Biochemist: The target is a nuclear transport factor 2 family protein from Novosphingobium.

Target sequence: MLSSTAKVLFLSSTLAALTLPGLAQAAPATPVSAAAPAAANAAARTQLQARYTELKAAMESRSAPRIKALLAPGFTSTQLSGKTIDADAMVSELAQVPRDPNRHTTTTLGKVTIEGKTAHVEQTMTASATVKAKDGKSHAMELIAVSQDTWINTPKGWLMASTTSEDMTVKGDGKILRHAHIGDPAVRQAANPNGTMGPKMEGR

Starting minibinder: MSAFEKIKEVLKKNMPDDLADFREIIIAFLNQFENDEKFLKKVLKFLEKAPKEAKKSGKDPSDELVFDFYELLAYLSS

Modelled complex:
């Protein structure tokens, strides 16, 4: 059905992070053992950003061999519903998807934590588009997706071992229309401070 | 009745007026595929499951449709 393919395909932008020796010296509050040298973390971050870019290109090509070459054995994707699928299911679902050349996406890596050969990456992806209703009205749509990804460093480089969709927000015309968190399909925005009534009609 | 019109009915029935803006975004997004009846029939079949599954689990149908739309958007954005 639906897959984590969109989480992966939302990865298009690389932050050009220039790591200066002064940056490591300017953040002394970081625990030494947990922080690993700043230059090593910056190198891993740069490598992982390149892997996200490469994975996006592979997904756009719809090439099963290219996509799977970037995935570790036993790869899993966990959707917002909590449902887990494997690489074969992800590739099969992707093959059914029309391409959308007009979607604009950016990707930002948040926290990157290295533990031996494993990297844990918080990824935030923003996709935006103008969508047009049949009556000709245009709406600005924005999807903001957060995932927690695990990568394994191998002789072939970094391979994605898992991705878990954690949080998604839809904005329409600048307003948050809906927010969803993994494992809780019933999450709703809080009503205004006047009790149970929100800014929208109370009919449900 | 077309698949697109049936999709709009499913959304209107199961997404009350406090979700009208979200419903309109879904409709506007799907409008770009209005001439692909085969695809829209797949979307319709997918979206019709959410109210039934929500009732089985005691959940709000509108919340299940939100998750189904997120999954649909992921599917269509690939």

Structural biologist: All structures and binding changes here come from computer predictions, not measurements.

Biochemist: What's the verdict on lysine in place of the binder's Pro16, with glutamine in place of Leu72?

Structural biologist: No real change in predicted binding. Neither the starting design nor this mutant, altered in a loop and helix 4, settles reliably on the target, so there are no contacts to interpret. The starting design remains the parent.

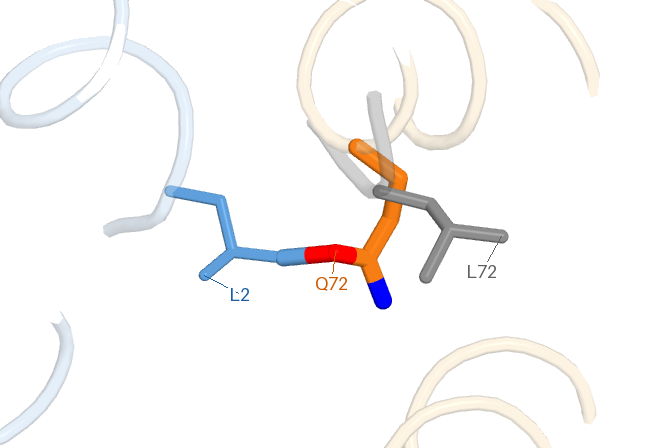
Glutamine in place of Leu72 near target Leu2, with the old side chain gray, the new one orange and target residues blue. Here and below, any dashes link polar atoms that lie close in one sampled model; the text goes by what most predictions agree on, which may be fewer bonds.

Biochemist: Is the mutant with glutamine in place of Ser78 a stronger binder than the parent?

Structural biologist: Yes, it is predicted to be stronger. The binder now has a credible pose, with this last residue resting against target Met59 and Leu94. Glutamine's longer side chain probably reaches nonpolar surface that serine cannot. This becomes the parent.

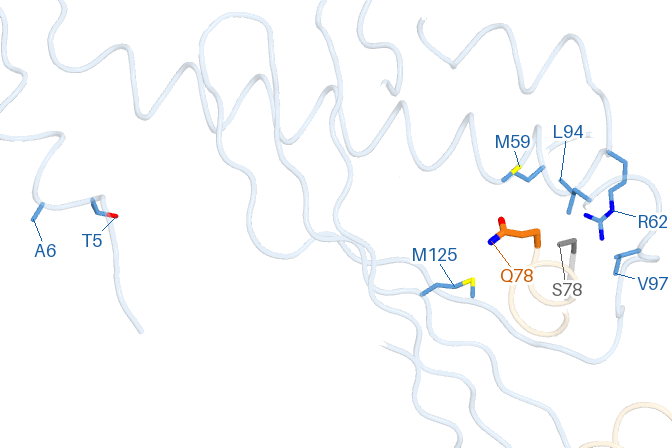
Glutamine in place of Ser78, with target Met59, Arg62 and Leu94.

Biochemist: How would threonine in place of Asp21, methionine in place of Phe39 and aspartate in place of Glu71 change engagement?

Structural biologist: They greatly weaken predicted engagement, and the pose becomes uncertain again. Asp21 has no steady partner in the parent, but Phe39 in helix 3 lies against target Pro98, and Glu71 in helix 4 meets target Gln79 and hydrogen-bonds to the backbone of target Leu80. Losing the ring or shortening the acid could hurt, but the effects cannot be separated. The parent stays.

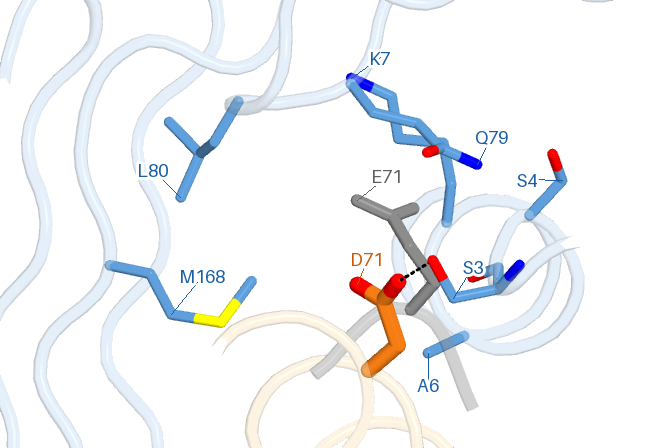
Aspartate in place of Glu71, with target Gln79 and Leu80.

Biochemist: Verdict on phenylalanine in place of Lys42?

Structural biologist: Beneficial in the model, so it is kept. The lysine in helix 3 only grazes target Gln96, whereas the ring packs against it, perhaps because it offers a broader, more rigid surface. The pose also shifts, and binder Ala28 leaves target Val131.

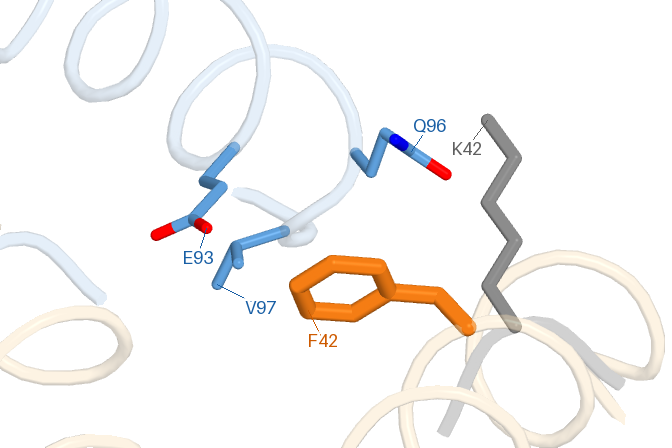
Phenylalanine in place of Lys42, with target Glu93, Gln96 and Val97.

Biochemist: If I introduce isoleucine in place of Leu76 and aspartate in place of Ser77, does binding go down?

Structural biologist: Yes, predicted binding drops, and both are discarded. Isoleucine retains leucine's contacts with target Val97 and Arg103. Ser77, however, packs against target Met125 and makes a backbone hydrogen bond to target Thr105, and aspartate loses both. It merely brushes a polar patch including target Glu60 and Asp100, which may repel it. The pose moves, pulling binder Tyr70 off target Leu80 and binder Gln78 off target Leu94.

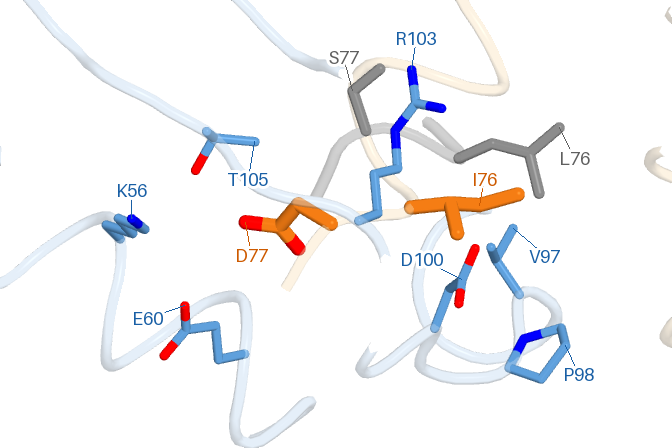
Aspartate in place of Ser77 and isoleucine in place of Leu76, with target Glu60, Val97, Asp100, Arg103 and Thr105.

Biochemist: What's the verdict on tyrosine in place of Ala74, with alanine in place of Ser77?

Structural biologist: Favorable: stronger predicted binding, and both carry forward. Ala74 in helix 4 scarcely reaches target Leu143 and Met168, while tyrosine packs against target Met125 and Met168. Flexible methionines often fit well around aromatic rings. Ala77 preserves serine's contacts and adds a backbone hydrogen bond to target Arg103. Either substitution could supply the gain.

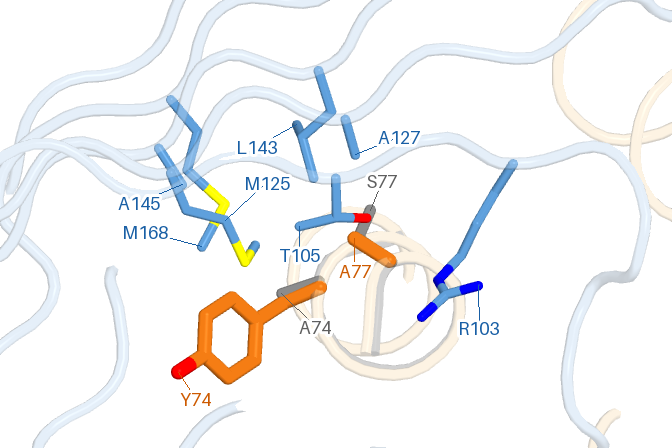
Alanine in place of Ser77 and tyrosine in place of Ala74, with target Arg103, Thr105, Met125 and Met168.

Biochemist: Does tyrosine in place of Asn31 make a stronger binder than the parent?

Structural biologist: No, it is predicted to be equivalent, and is not kept. The asparagine in helix 2 has no consistent partner, and tyrosine reaches target Ala133 and Lys134. But the pose shifts and binder Asp21 loses its salt bridge to target Arg178, possibly offsetting the added packing.

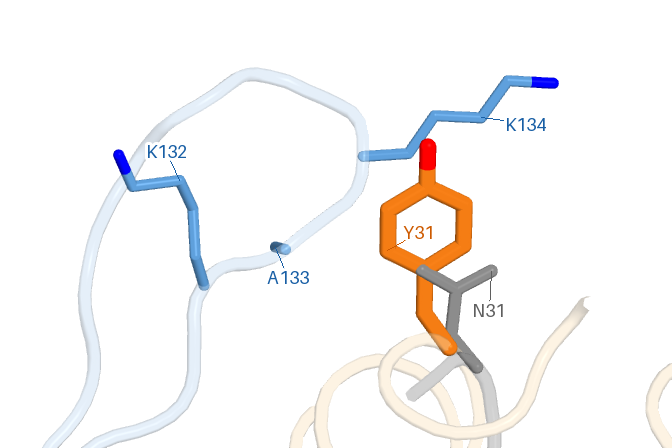
Tyrosine in place of Asn31, with target Lys132, Ala133 and Lys134.

Biochemist: How would methionine in place of Leu19 change engagement?

Structural biologist: It leaves modelled engagement unchanged. Both greasy side chains lie against target Arg188 from this binder loop, apparently doing the same job. Leucine stays.

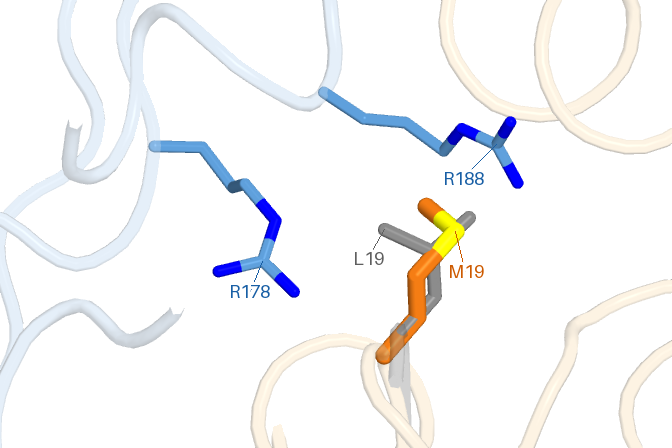
Methionine in place of Leu19, with target Arg178 and Arg188.

Biochemist: Verdict on arginine in place of Lys59?

Structural biologist: Predicted to be beneficial, making this the new parent. The loop lysine has no lasting contact, but arginine hydrogen-bonds to the backbone of target Ser81. The charge is unchanged, so its reach and extra hydrogen-bond donors may be what matter. Binder Phe42 also gains contact with target Glu93, and binder Phe67 with target Gly183.

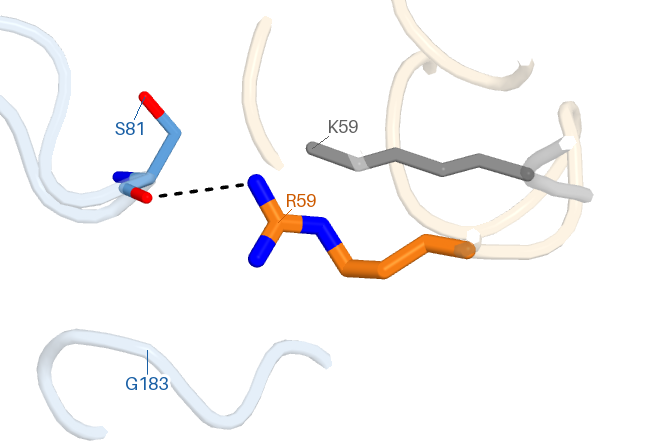
Arginine in place of Lys59, with target Ser81 and Gly183.

Biochemist: With tryptophan in place of Phe33 and aspartate in place of Glu34, does binding go down?

Structural biologist: No, predicted binding holds steady, and the parent stands. At the end of helix 2, tryptophan keeps phenylalanine's contact with target Pro98 and extends to target Asp100. Neither acid at 34 has a steady partner. Binder Asp63 and Phe67 slip off target Pro185, which may cancel any benefit.

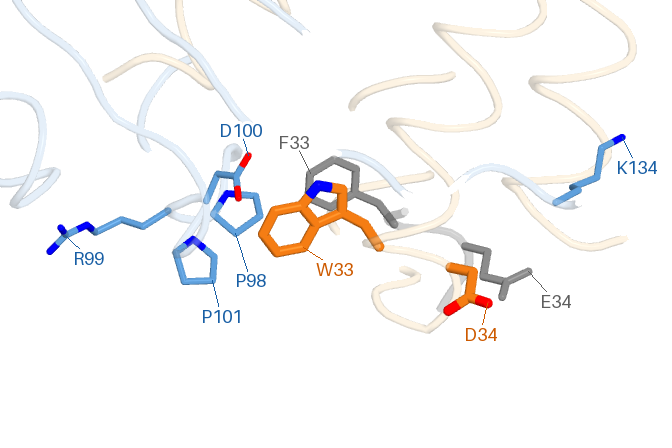
Tryptophan in place of Phe33 and aspartate in place of Glu34, with target Pro98, Asp100 and Lys134.

Biochemist: What's the verdict on tyrosine in place of Ala28, with glutamine in place of Glu71?

Structural biologist: Favorable: binding is computed to be stronger, and both are kept. Ala28 in helix 2 touches target Met201. Tyrosine instead spreads across target Val131, Ala133, His139 and Met141, and hydrogen-bonds to the Val131 backbone. Gln71 meets target Gln79 just as glutamate does. The contacts point toward the tyrosine, though no mutant isolates it.

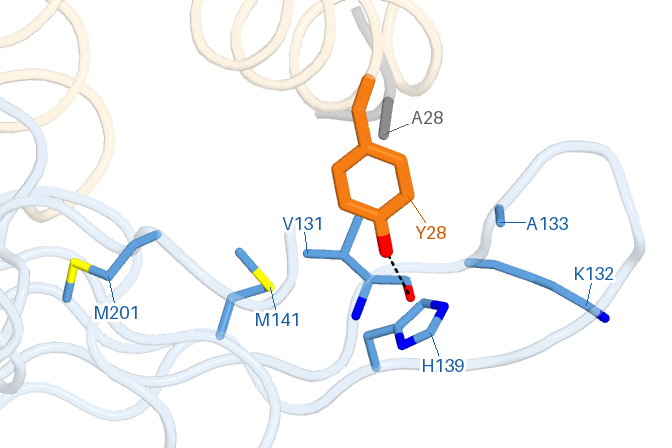
Tyrosine in place of Ala28, with target Val131, Ala133, His139 and Met141.

Biochemist: On this parent, does tyrosine in place of Asn31 give a stronger binder?

Structural biologist: No, the prediction is again equivalent, so asparagine stays. It now touches target Lys134 already. Tyrosine adds target Ala133, but binder Glu34 loses a salt bridge to that lysine, so this looks like an even trade.

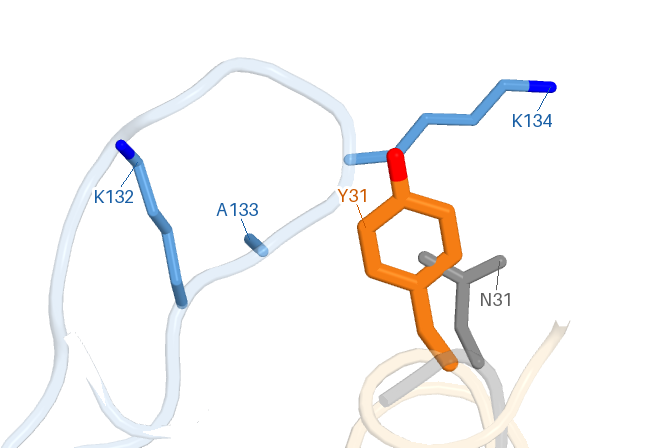
Tyrosine in place of Asn31, beside target Ala133 and Lys134.

Biochemist: How would aspartate in place of Leu19, glutamine in place of Asp21 and leucine in place of Phe29 change engagement?

Structural biologist: They leave predicted engagement about the same, and none is kept. Asp19 adds salt bridges to target Arg178 and Arg188, but Gln21 gives up the one to Arg178, and binder Asp60 loses its own to Arg188. The charge pairs seem simply to change hands. In helix 2, Leu29 keeps phenylalanine's contact with target Met141 and adds target Val131.

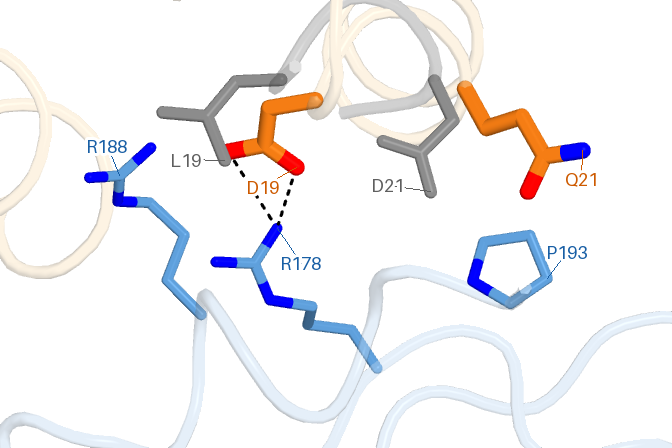
Aspartate in place of Leu19 and glutamine in place of Asp21, with target Arg178 and Arg188.

Biochemist: Verdict on phenylalanine in place of Leu19?

Structural biologist: Neutral in the model, so leucine remains. The ring rests on target Arg188 as leucine, methionine and aspartate do, suggesting that this position tolerates varied chemistry.

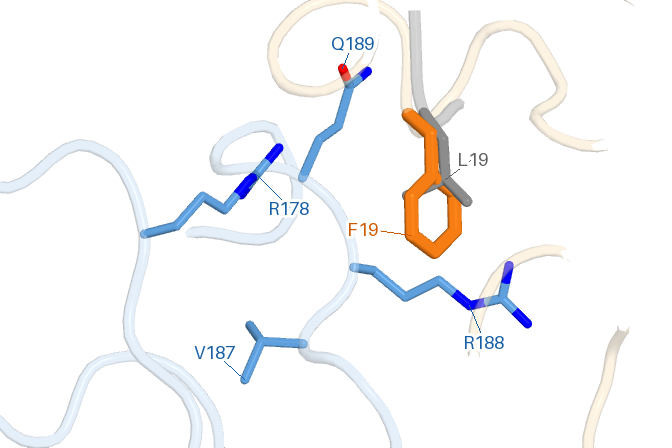
Phenylalanine in place of Leu19, with target Arg178, Val187 and Arg188.

Biochemist: If I combine tyrosine in place of Asn31, serine in place of Val66 and isoleucine in place of Leu76, does binding go down?

Structural biologist: No, predicted binding goes up, and all three carry forward. Tyr31 again adds target Ala133. In helix 4, Ser66 only skims target Val187, where valine packs, and Ile76 keeps target Val97 while gaining a backbone hydrogen bond to target Arg103. Contacts are lost too, including the salt bridge from binder Glu34, so they don't clearly explain the gain. Tyr31 alone is neutral, so the other substitutions or the combination probably matter. This also casts suspicion on Asp77 for the earlier drop with Ile76.

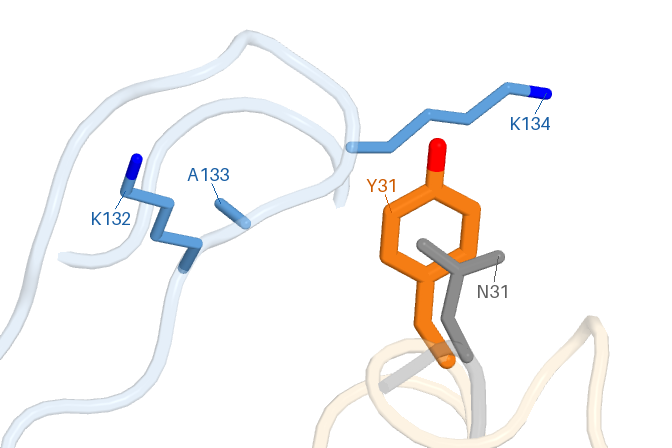
Tyrosine in place of Asn31, near target Lys132, Ala133 and Lys134.

Biochemist: What's the verdict on valine in place of Phe22, isoleucine in place of Phe39 and methionine in place of Gln78?

Structural biologist: Unfavorable: much weaker predicted binding, so the parent stays. In helix 2, Val22 holds target Arg178 but loses target Val187. Ile39 hardly reaches target Val97 and Pro98, where phenylalanine packs. Met78 keeps target Met59 and a backbone hydrogen bond to target Arg62, but loses target Leu94. Binder Phe33 and Tyr75 also lose contacts with target Pro98 and Val97, respectively. Thinner packing is a plausible cause, though no single substitution can be blamed.

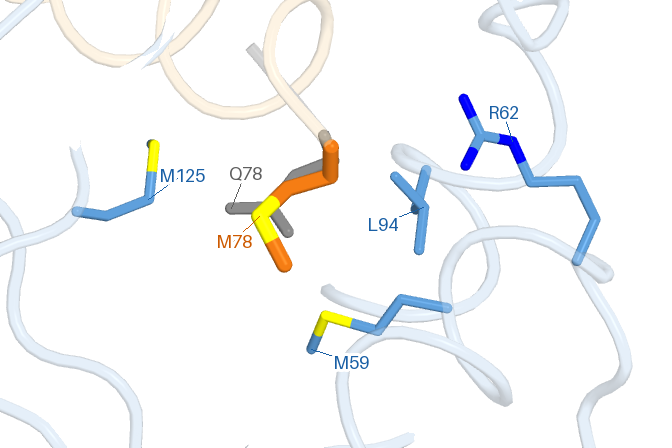
Methionine in place of Gln78, with target Met59, Arg62 and Leu94.

Biochemist: Which design is best overall?

Structural biologist: The mutant that adds Tyr31, Ser66 and Ile76 to the earlier Gln78, Phe42, Tyr74, Ala77, Arg59, Tyr28 and Gln71. Its interface is confidently modelled, and it is predicted to bind far better than the start.

Final sequence: MSAFEKIKEVLKKNMPDDLADFREIIIYFLYQFENDEKFLKFVLKFLEKAPKEAKKSGRDPSDELSFDFYQLLYYIAQ

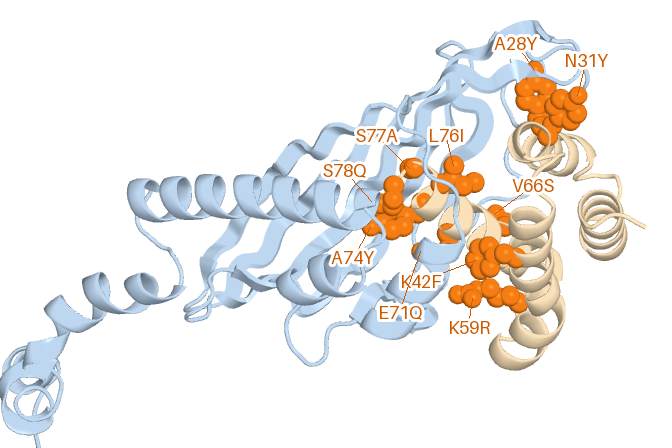
The final complex, with the target pale blue, the binder pale orange and side chains that differ from the start as orange spheres.

Biochemist: So what does this target want from a binder?

Structural biologist: The predictions favor broad aromatic packing. On the binder, that means Tyr28 against target Ala133 and His139, Tyr74 against target Met125 and Met168, Phe39 against target Val97 and Pro98, and Phe42 against target Glu93 and Gln96. Binder Phe22, Phe67, Tyr70 and Tyr75 extend that surface, though none is tested alone.

They also favor glutamine at binder position 78, reaching target Met59 and Leu94, and a small, uncharged residue at 77, where the backbone bonds to target Thr105. Binder Arg59 supplies a hydrogen bond to target Ser81, while binder Asp18 pairs with target Arg188, and binder Glu53 and Asp68 with target Lys83.

Varying position 19, or merely trading one contact for another, brings little predicted benefit. The substitutions to avoid, with the caveat that each appears only in combination, are aspartate at 77 and replacement of Phe39, which features in both of the large predicted losses.